# A minibinder for a Sphaerochaeta plasmid stabilization protein

The starting design is an 89-residue helical minibinder that lays its first two helices against a plasmid stabilization system protein from Sphaerochaeta.

Target: MIENVRYTDQFILDVSQVVRYISHVLDNTNAAQRLITSIEKAIENRTSNPEGFEPVHTCKVRQYLYYRIYIKHFTLYYIVIDGTMELRRFISSSRDYSKLL

Starting design: MEEERKRRRMREAKKVVDKLLDYFSDIDDEVDEEEVAKLILKLFKLYYRNNGLEEEELNIVFKYIKYELRIRREERKRKKEEEKKKKKQ

A model of the two together, with the target as the first chain:
């Protein structure tokens, strides 16, 4: 059971850069708002069972298992520490995440 | 004290809002200021959702966002005008 959701500085930067790009470069504030809503709902839906999905497979030995949520063309990466769902990255699903985690 | 906790919450909220303002305030002036402010508030709500801010506190945050966006856009316009004057010399 998740008691708290924590947003890392890097996650905030990742999301903000995408939102900024959609709203200002693509001139589509409605799509930017819809993306934020999709992120919110995806996080809410995952808090009920955050470790019930297959972890991200990595070549590196990690202190924490990474998990992911697919949101449109992006992937949200998070870990779970002591009942806290800690959001680490929000990157294009087409990118190589191994260097970014 | 409850009042001290409210003041601390608002100080921390301001830190998050200022960071978001830094990301968005230098954007194309043709994008509607109100729409940018709504995006920033929506992101703030996402990041600060666990703090338990009341509706009144959220209204204060939104007013701060709109005020700061206007100020930052005006400052950017002044800097552009100053650069144009220097280029004519």
């Amino acid at each position: 059971m998740i008691e708290n959701v924590r947003y890392t500085d890097q996650f905030i930067l990742d999301v903000s850069q995408v939102v900024r790009y959609i709203s200002h470069v693509l001139d589509n504030t409605n799509a930017a708002q819809r993306l934020i809503t999709s992120i919110e709902k995806a996080i809410e839906n995952r808090t009920s069972n955050p470790e019930g999905f297959e972890p991200v497979h990595t070549c590196k030995v990690r202190q924490y298992l990474y998990y992911r949520i697919y949101i449109k063309h992006f992937t949200l990466y998070y870990i779970v520490i002591d009942g806290t769902m800690e959001l680490r990255r929000f990157i294009s699903s087409s990118r190589d995440y191994s260097k970014l985690l | 004290m409850e009042e001290e906790r409210k003041r601390r919450r608002m100080r921390e909220a301001k830190k998050v809002v200022d960071k978001l303002l830094d990301y968005f305030s230098d954007i194309d002036d043709e994008v509607d200021e109100e729409e940018v402010a709504k995006l920033i508030l929506k992101l703030f709500k996402l990041y600060y959702r666990n703090n338990g801010l009341e509706e009144e506190e959220l209204n204060i945050v939104f007013k701060y966002i709109k005020y700061e966006l206007r100020i930052r856009r005006e400052e950017r316009k002044r800097k552009k005008e100053e650069e144009k004057k220097k280029k004519k010399q």

Binder helix 1 runs along the target helix carrying Asp9, Ser16 and Arg20. Helix 2 covers a largely hydrophobic patch around target Ile12, Val19 and Ile36, and the following loop reaches a target strand at Asn4.

All structures and outcomes here are computed, not measured. Each mutant is made from the running best and compared with it, and every edited residue belongs to the binder.

## Helix 2 and the following loop

Problem: Lys42 lies against target Gln33, Ile36 and Thr37, hydrogen-bonding to Thr37, while Arg49 forms a salt bridge with target Glu44. Would you expect Lys42Glu+Arg49Ser to give a stronger or weaker binder?

Solution: Weaker, by prediction. The mutant cannot be placed reliably on the target. Removing positive charge near target Glu40 and Glu44 may hurt, but the edits cannot be separated.

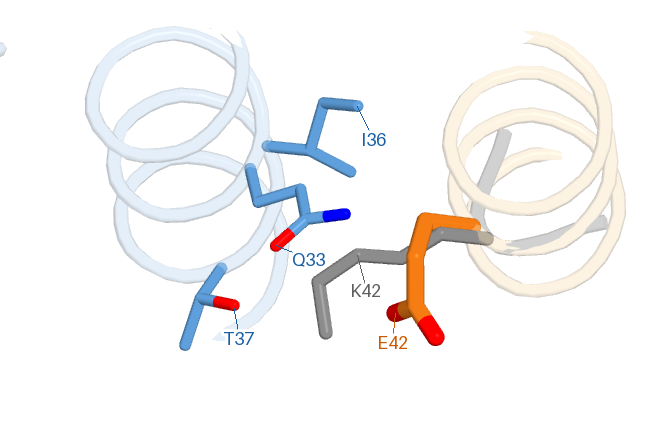
Lys42Glu beside target Gln33, Ile36 and Thr37, with the old side chain gray, the new one orange and target residues blue. In every panel, a dashed line is a polar contact in that particular model; the text follows the consensus of the predictions, so the two can differ.

Problem: Leu39 touches target Thr29, Ala32 and Gln33, next to Lys42's site at Ile36 and Thr37. Would Leu39Tyr+Lys42His beat the running best in predicted binding?

Solution: Probably not; it falls short. No dependable bound arrangement emerges. Rings may fit poorly where flexible chains lay, though either edit could be responsible.

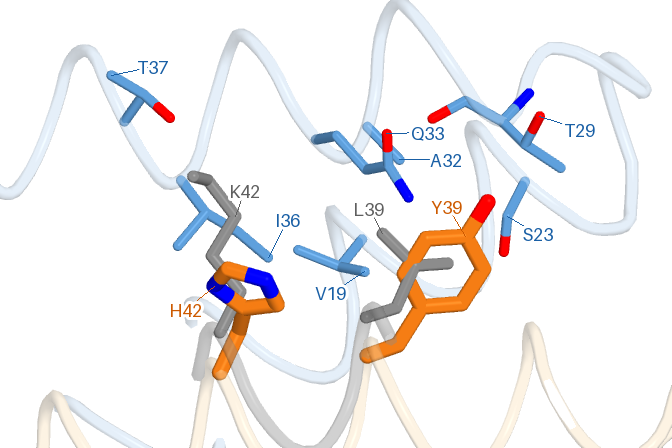
Leu39Tyr+Lys42His near target Thr29, Ala32, Gln33, Ile36 and Thr37.

Problem: Leu43 rests on target Val19 and Ile36, and Asn50 hydrogen-bonds to target Asn4. Does Leu43Pro+Asn50Val raise, lower or preserve predicted binding?

Solution: It lowers it, and the docking becomes uncertain. Proline tends to disrupt helices, making it a plausible but unproven cause.

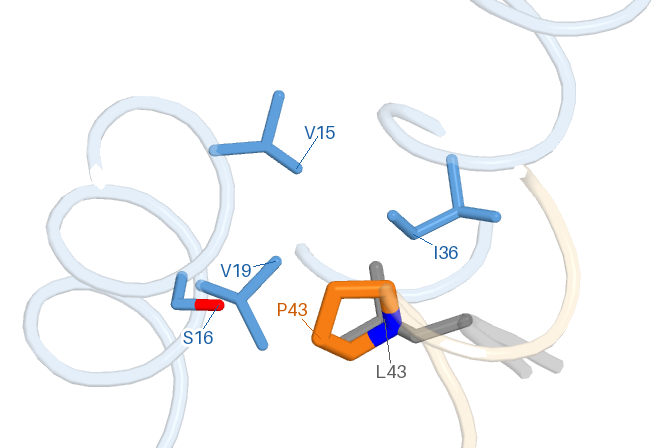
Leu43Pro near target Val15, Ser16, Val19 and Ile36.

Problem: Tyr47 touches target Tyr7 and Ile12 and hydrogen-bonds to the Ile12 backbone. True or false: Tyr47Phe is predicted to outperform the running best.

Solution: True, and it becomes the running best. Phe47 keeps target Tyr7 and Ile12 and adds Phe11 and Val15. Binder Leu46 gains target Ile36 but loses side-chain contact with Tyr7, and Arg49 loses its salt bridge. Without the hydroxyl, the ring probably settles better into this hydrophobic pocket.

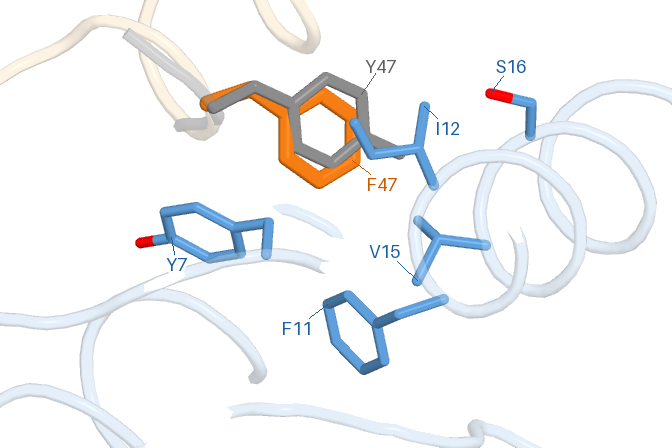
Tyr47Phe among target Tyr7, Phe11, Ile12, Val15 and Ser16.

## Helix 1

Problem: Tyr23 lies across target Ile12, Leu13 and Ser16. Is Tyr23Asn a predicted gain-of-affinity edit?

Solution: Yes, modelled affinity improves, and the edit is kept. Asn23 gives up target Ile12 but hydrogen-bonds to Ser16, while binder Lys19 moves against target Asp9 and Ile12. A small amide seems a better partner for the serine than a bulky ring.

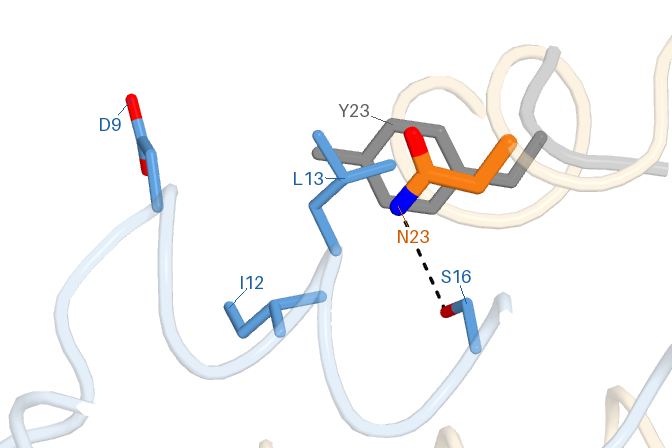
Tyr23Asn near target Asp9, Ile12, Leu13 and Ser16.

Problem: Phe24 contacts target Ser16, Val19 and Arg20, and Asp28 touches target His24. Would you call Phe24Leu+Asp28Thr a stronger or weaker predicted binder?

Solution: Stronger, so both edits carry forward. Leu24 keeps target Ser16 and Arg20, Thr28 has no lasting partner, and binder Glu30 now meets His24. Several hydrophobic contacts disappear, so the contacts do not readily explain the gain, and neither edit can claim it alone.

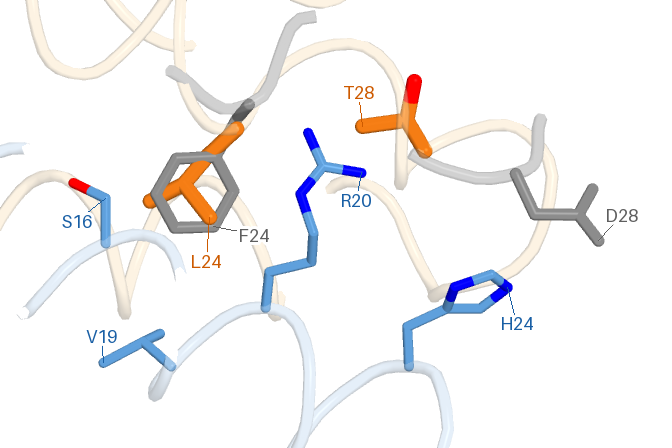
Phe24Leu+Asp28Thr near target Ser16, Val19, Arg20 and His24.

## Contacts near the target's N-terminus

Problem: Lys19 forms a salt bridge with target Asp9, and Asn50 hydrogen-bonds to target Asn4 and the Val5 backbone. If built, would Lys19Arg+Asn50Ser be expected to beat the running best?

Solution: Probably not; its predicted binding falls far short. Arg19 keeps the bridge, but Ser50 loses the strand, and binder Asn23 loses its backbone hydrogen bond with target Arg20. This pair alone cannot show which change matters.

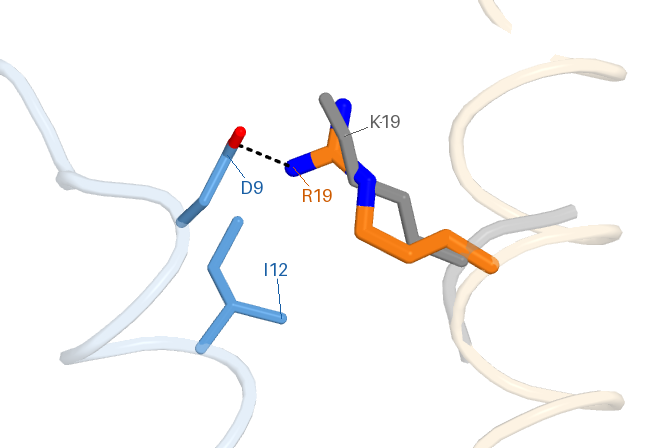
Lys19Arg beside target Asp9 and Ile12.

Problem: Consider Asn50Arg, replacing that same partner of target Asn4 and Val5. Does it raise, lower or preserve predicted binding?

Solution: It roughly preserves it, and Asn50 stays. Arg50 finds no stable partner, so the strand hydrogen bonds appear dispensable. Their loss alone is therefore unlikely to explain the previous mutant.

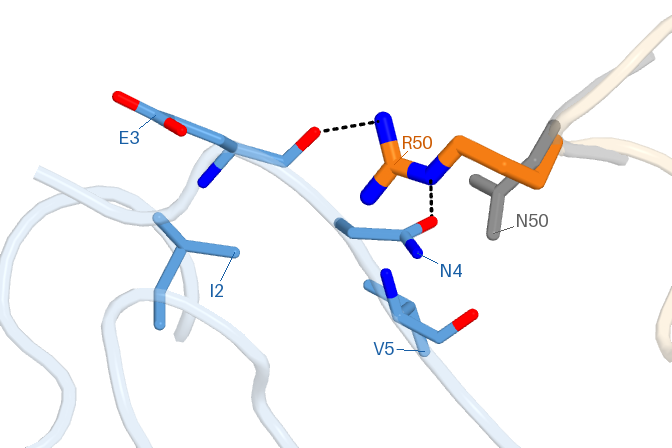
Asn50Arg near target Ile2, Glu3, Asn4 and Val5.

## The paired helices and the turn between them

Problem: Lys42 spans target Gln33, Ile36 and Thr37, while Phe47 sits among target Tyr7, Phe11, Ile12 and Val15. True or false: Lys42Val+Phe47Tyr would outperform the running best in the prediction.

Solution: False; it underperforms by a wide margin. Val42 reaches only target Ile36, and Tyr47 loses Val15. Restoring the hydroxyl undoes an earlier gain, and losing the Thr37 hydrogen bond may add to the cost.

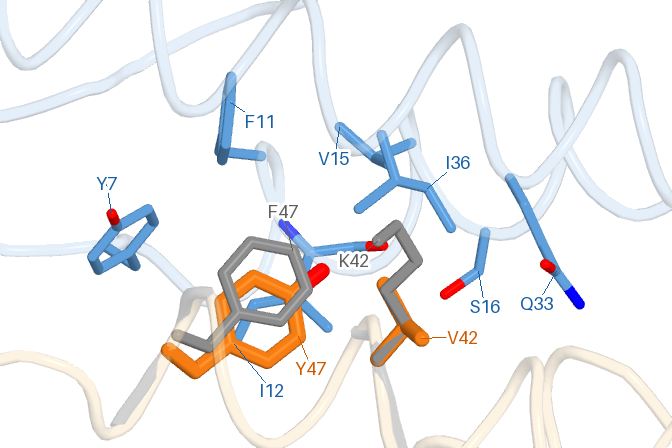
Lys42Val+Phe47Tyr with target Tyr7, Phe11, Ile12, Val15, Gln33 and Ile36.

Problem: Asp26 pairs with target Arg20, and Val31 leans on target His24. Does Asp26Glu+Val31Lys bring a gain in computed affinity?

Solution: No, it brings a large drop. Glu26 keeps its salt bridge, and Lys31 trades His24 for a bridge to target Asp27. Binder Leu39 and Lys42 lose close packing with target Thr29 and Thr37, respectively, suggesting that helix 2 shifts.

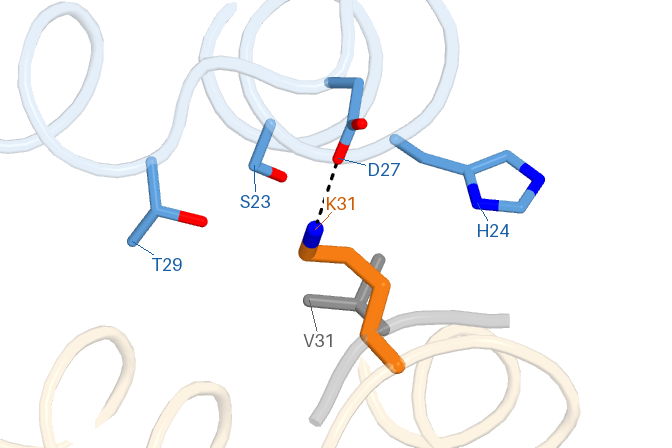
Val31Lys near target Ser23, His24, Asp27 and Thr29.

Problem: Ile27 rests against target Arg20, while Glu68 in helix 3 has no regular target partner. Would Ile27Val+Glu68Gln be modelled as a stronger or weaker binder?

Solution: Weaker. Val27 touches target Arg20 and His24, and Gln68 remains unengaged. Some hydrophobic contacts return elsewhere, but binder Asn23 loses its backbone bond with target Arg20, and binder Glu35 leaves target Thr29. These mixed changes offer no clear cause.

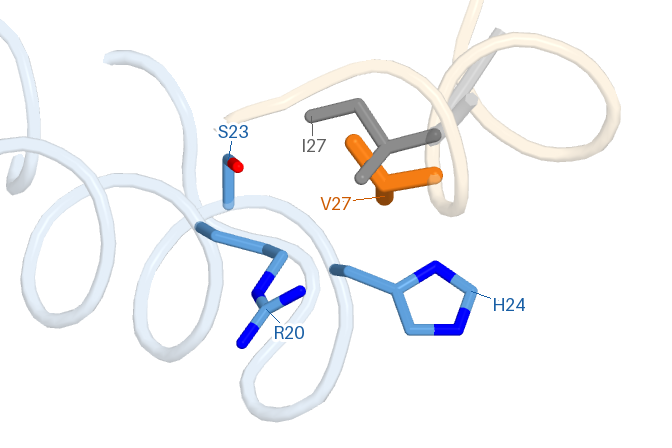
Ile27Val beside target Arg20, Ser23 and His24.

Problem: Lys42 hydrogen-bonds to target Thr37, and Phe47 fills the pocket lined by target Tyr7, Phe11, Ile12 and Val15. Would Lys42Leu+Phe47Val be predicted to beat the running best?

Solution: Probably not; it falls well behind. Leu42 keeps target Gln33 and Ile36 but loses Thr37, and Val47 no longer reaches Phe11 or Val15. An underfilled pocket and a missing hydrogen bond may both contribute.

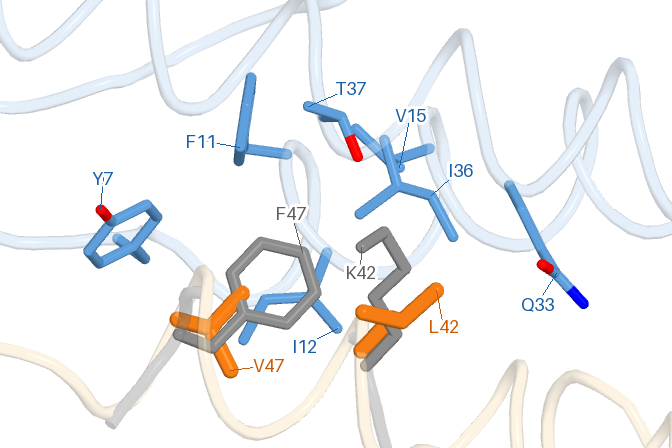
Lys42Leu+Phe47Val with target Tyr7, Phe11, Ile12, Val15, Gln33, Ile36 and Thr37.

Problem: Consider Lys19Arg alone, at the salt bridge to target Asp9. Does it raise, lower or preserve predicted binding?

Solution: It lowers it, though less than when paired with Asn50Ser. The bridge survives, and binder Ile27 and Glu30 even add interactions with target His24. The contacts do not explain the decline; perhaps the broad guanidinium group fits less well than lysine's amine.

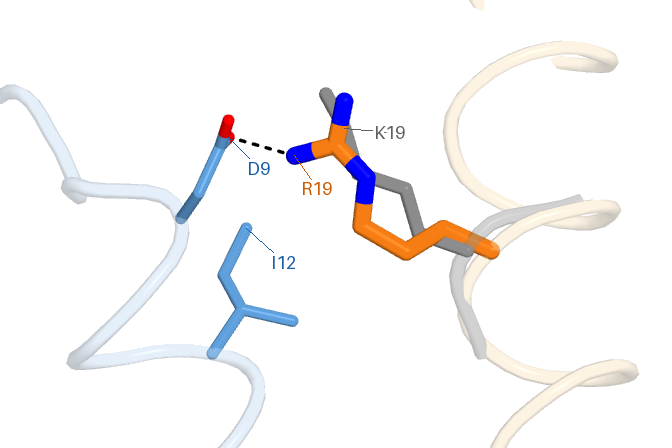
Lys19Arg, as a single edit, next to target Asp9 and Ile12.

Problem: Ile27 touches target Arg20, and Glu30 touches target His24. True or false: Ile27Val+Glu30Thr is expected to outperform the running best.

Solution: False; the two about tie in the prediction, and neither edit is kept. Both new residues touch His24, and Thr30 hydrogen-bonds to it. This may offset other losses, including binder Val31's contact with that histidine.

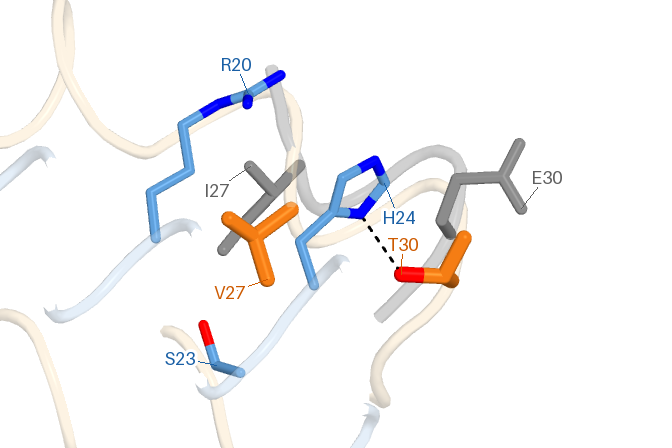
Ile27Val+Glu30Thr near target Arg20, Ser23 and His24.

Problem: Leu43 sits against target Val19 and Ile36. Is Leu43Ile a gain-of-affinity edit in the model?

Solution: No, predicted affinity falls. Ile43 keeps both partners and adds target Val15, while binder Glu35 loses target Thr29. Branching next to the backbone may suit this helical position less well, despite the extra contact.

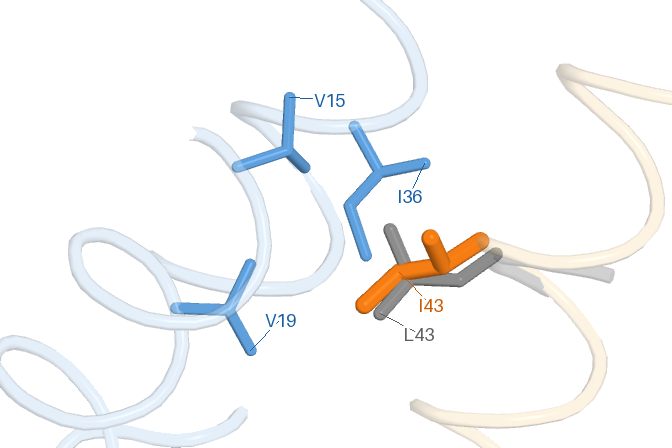
Leu43Ile among target Val15, Val19 and Ile36.

## The rim and helix 3

Problem: Neither Gly52 in the loop nor Lys63 in helix 3 consistently touches the target. Would you expect Gly52Ala+Lys63Glu to bind more strongly or more weakly?

Solution: Neither; the prediction is comparable to before, and the edits are dropped. Both positions remain out of contact, which probably explains the indifference.

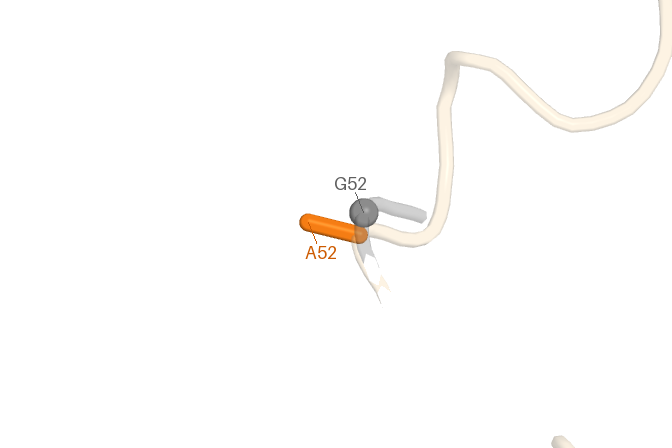
Gly52Ala, with no target residue close enough to draw.

Problem: Asp26 forms a salt bridge with target Arg20. Would Asp26Glu on its own beat the running best in computed binding?

Solution: Probably not; they come out about even, so Asp26 stays. Glu26 keeps the bridge, suggesting that either acid serves. This points to Val31Lys as the likelier cause of the large drop when the two were paired.

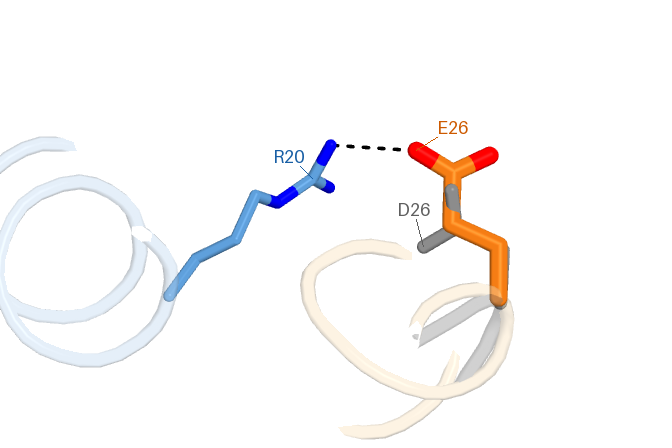
Asp26Glu beside target Arg20.

Problem: Ile27 contacts target Arg20, and Val31 contacts target His24. Does Ile27Val+Val31Lys raise, lower or preserve predicted binding?

Solution: It lowers it. Val27 keeps Arg20, and Lys31 again bridges to target Asp27 while binder Leu39 and Lys42 lose packing with target Thr29 and Thr37. The repeat suggests that the new bridge comes at helix 2's expense, although Val31Lys is never tested alone.

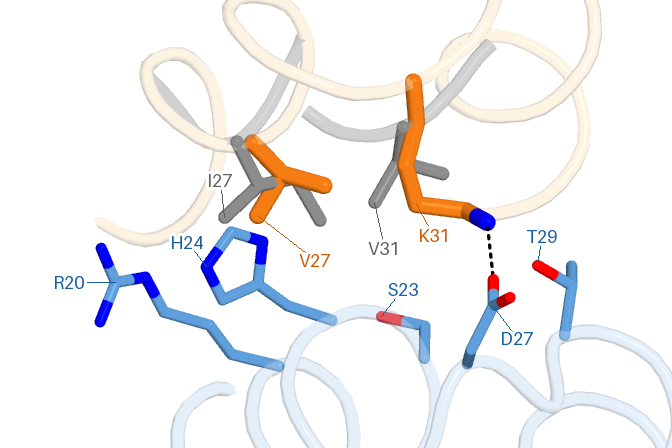
Ile27Val+Val31Lys near target Arg20, Ser23, His24, Asp27 and Thr29.

Problem: Lys79 in helix 3 makes no sustained contact with the target. True or false: Lys79Arg would be predicted to outperform the running best.

Solution: False; they roughly tie, and Lys79 remains. Arg79 keeps the charge and is just as unengaged, so little change is expected.

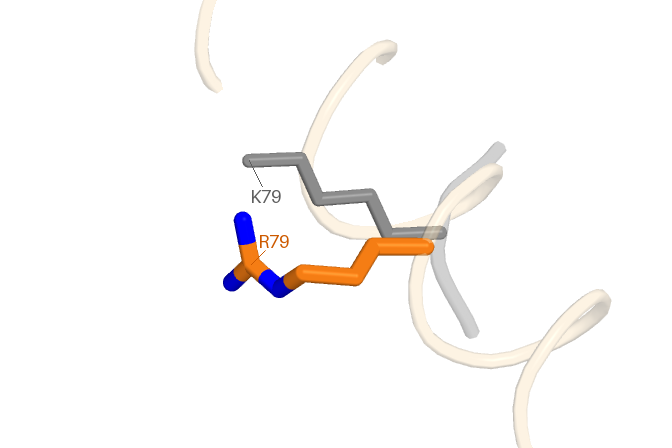
Lys79Arg, with no target residue within drawing range.

## What this target wants from a binder

The best design overall carries Tyr23Asn+Phe24Leu+Asp28Thr+Tyr47Phe. Its interface is modelled with confidence, and its predicted binding is far better than that of the start.

Final design: MEEERKRRRMREAKKVVDKLLDNLSDITDEVDEEEVAKLILKLFKLFYRNNGLEEEELNIVFKYIKYELRIRREERKRKKEEEKKKKKQ

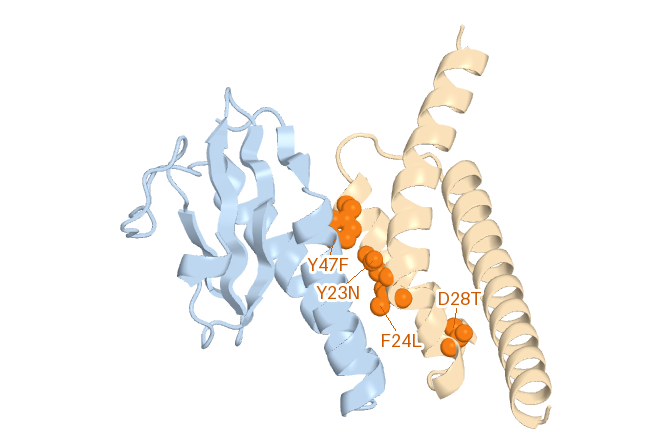
The whole final complex, with the target pale blue, the binder pale orange and side chains that differ from the start as orange spheres.

On binder helix 2, the predictions favor a hydrophobic ridge. Phe47 fills the pocket of target Tyr7, Phe11, Ile12 and Val15, where a ring without a hydroxyl does best. Leucine is preferred to isoleucine at position 43, against target Val19 and Ile36, with binder Leu39 and Leu46 on either side. Lys42 offers a long chain with a polar tip for target Thr37; every mutant replacing it does worse, though each carries a second edit.

On helix 1, they favor lysine over arginine at position 19, facing target Asp9, and a small polar Asn23 facing target Ser16. Either acid at position 26 suits target Arg20. Leu24 and Thr28 are supported only as a pair, and the small hydrophobic Val31 is worth keeping beside target His24.

The predictions argue against proline within helix 2, tyrosine or a small side chain at position 47, and lysine at position 31, with only the tyrosine tested alone. Position 50 tolerates arginine, and the edits at 52, 63 and 79 make little difference. Throughout, fit appears to matter more than an added contact or salt bridge.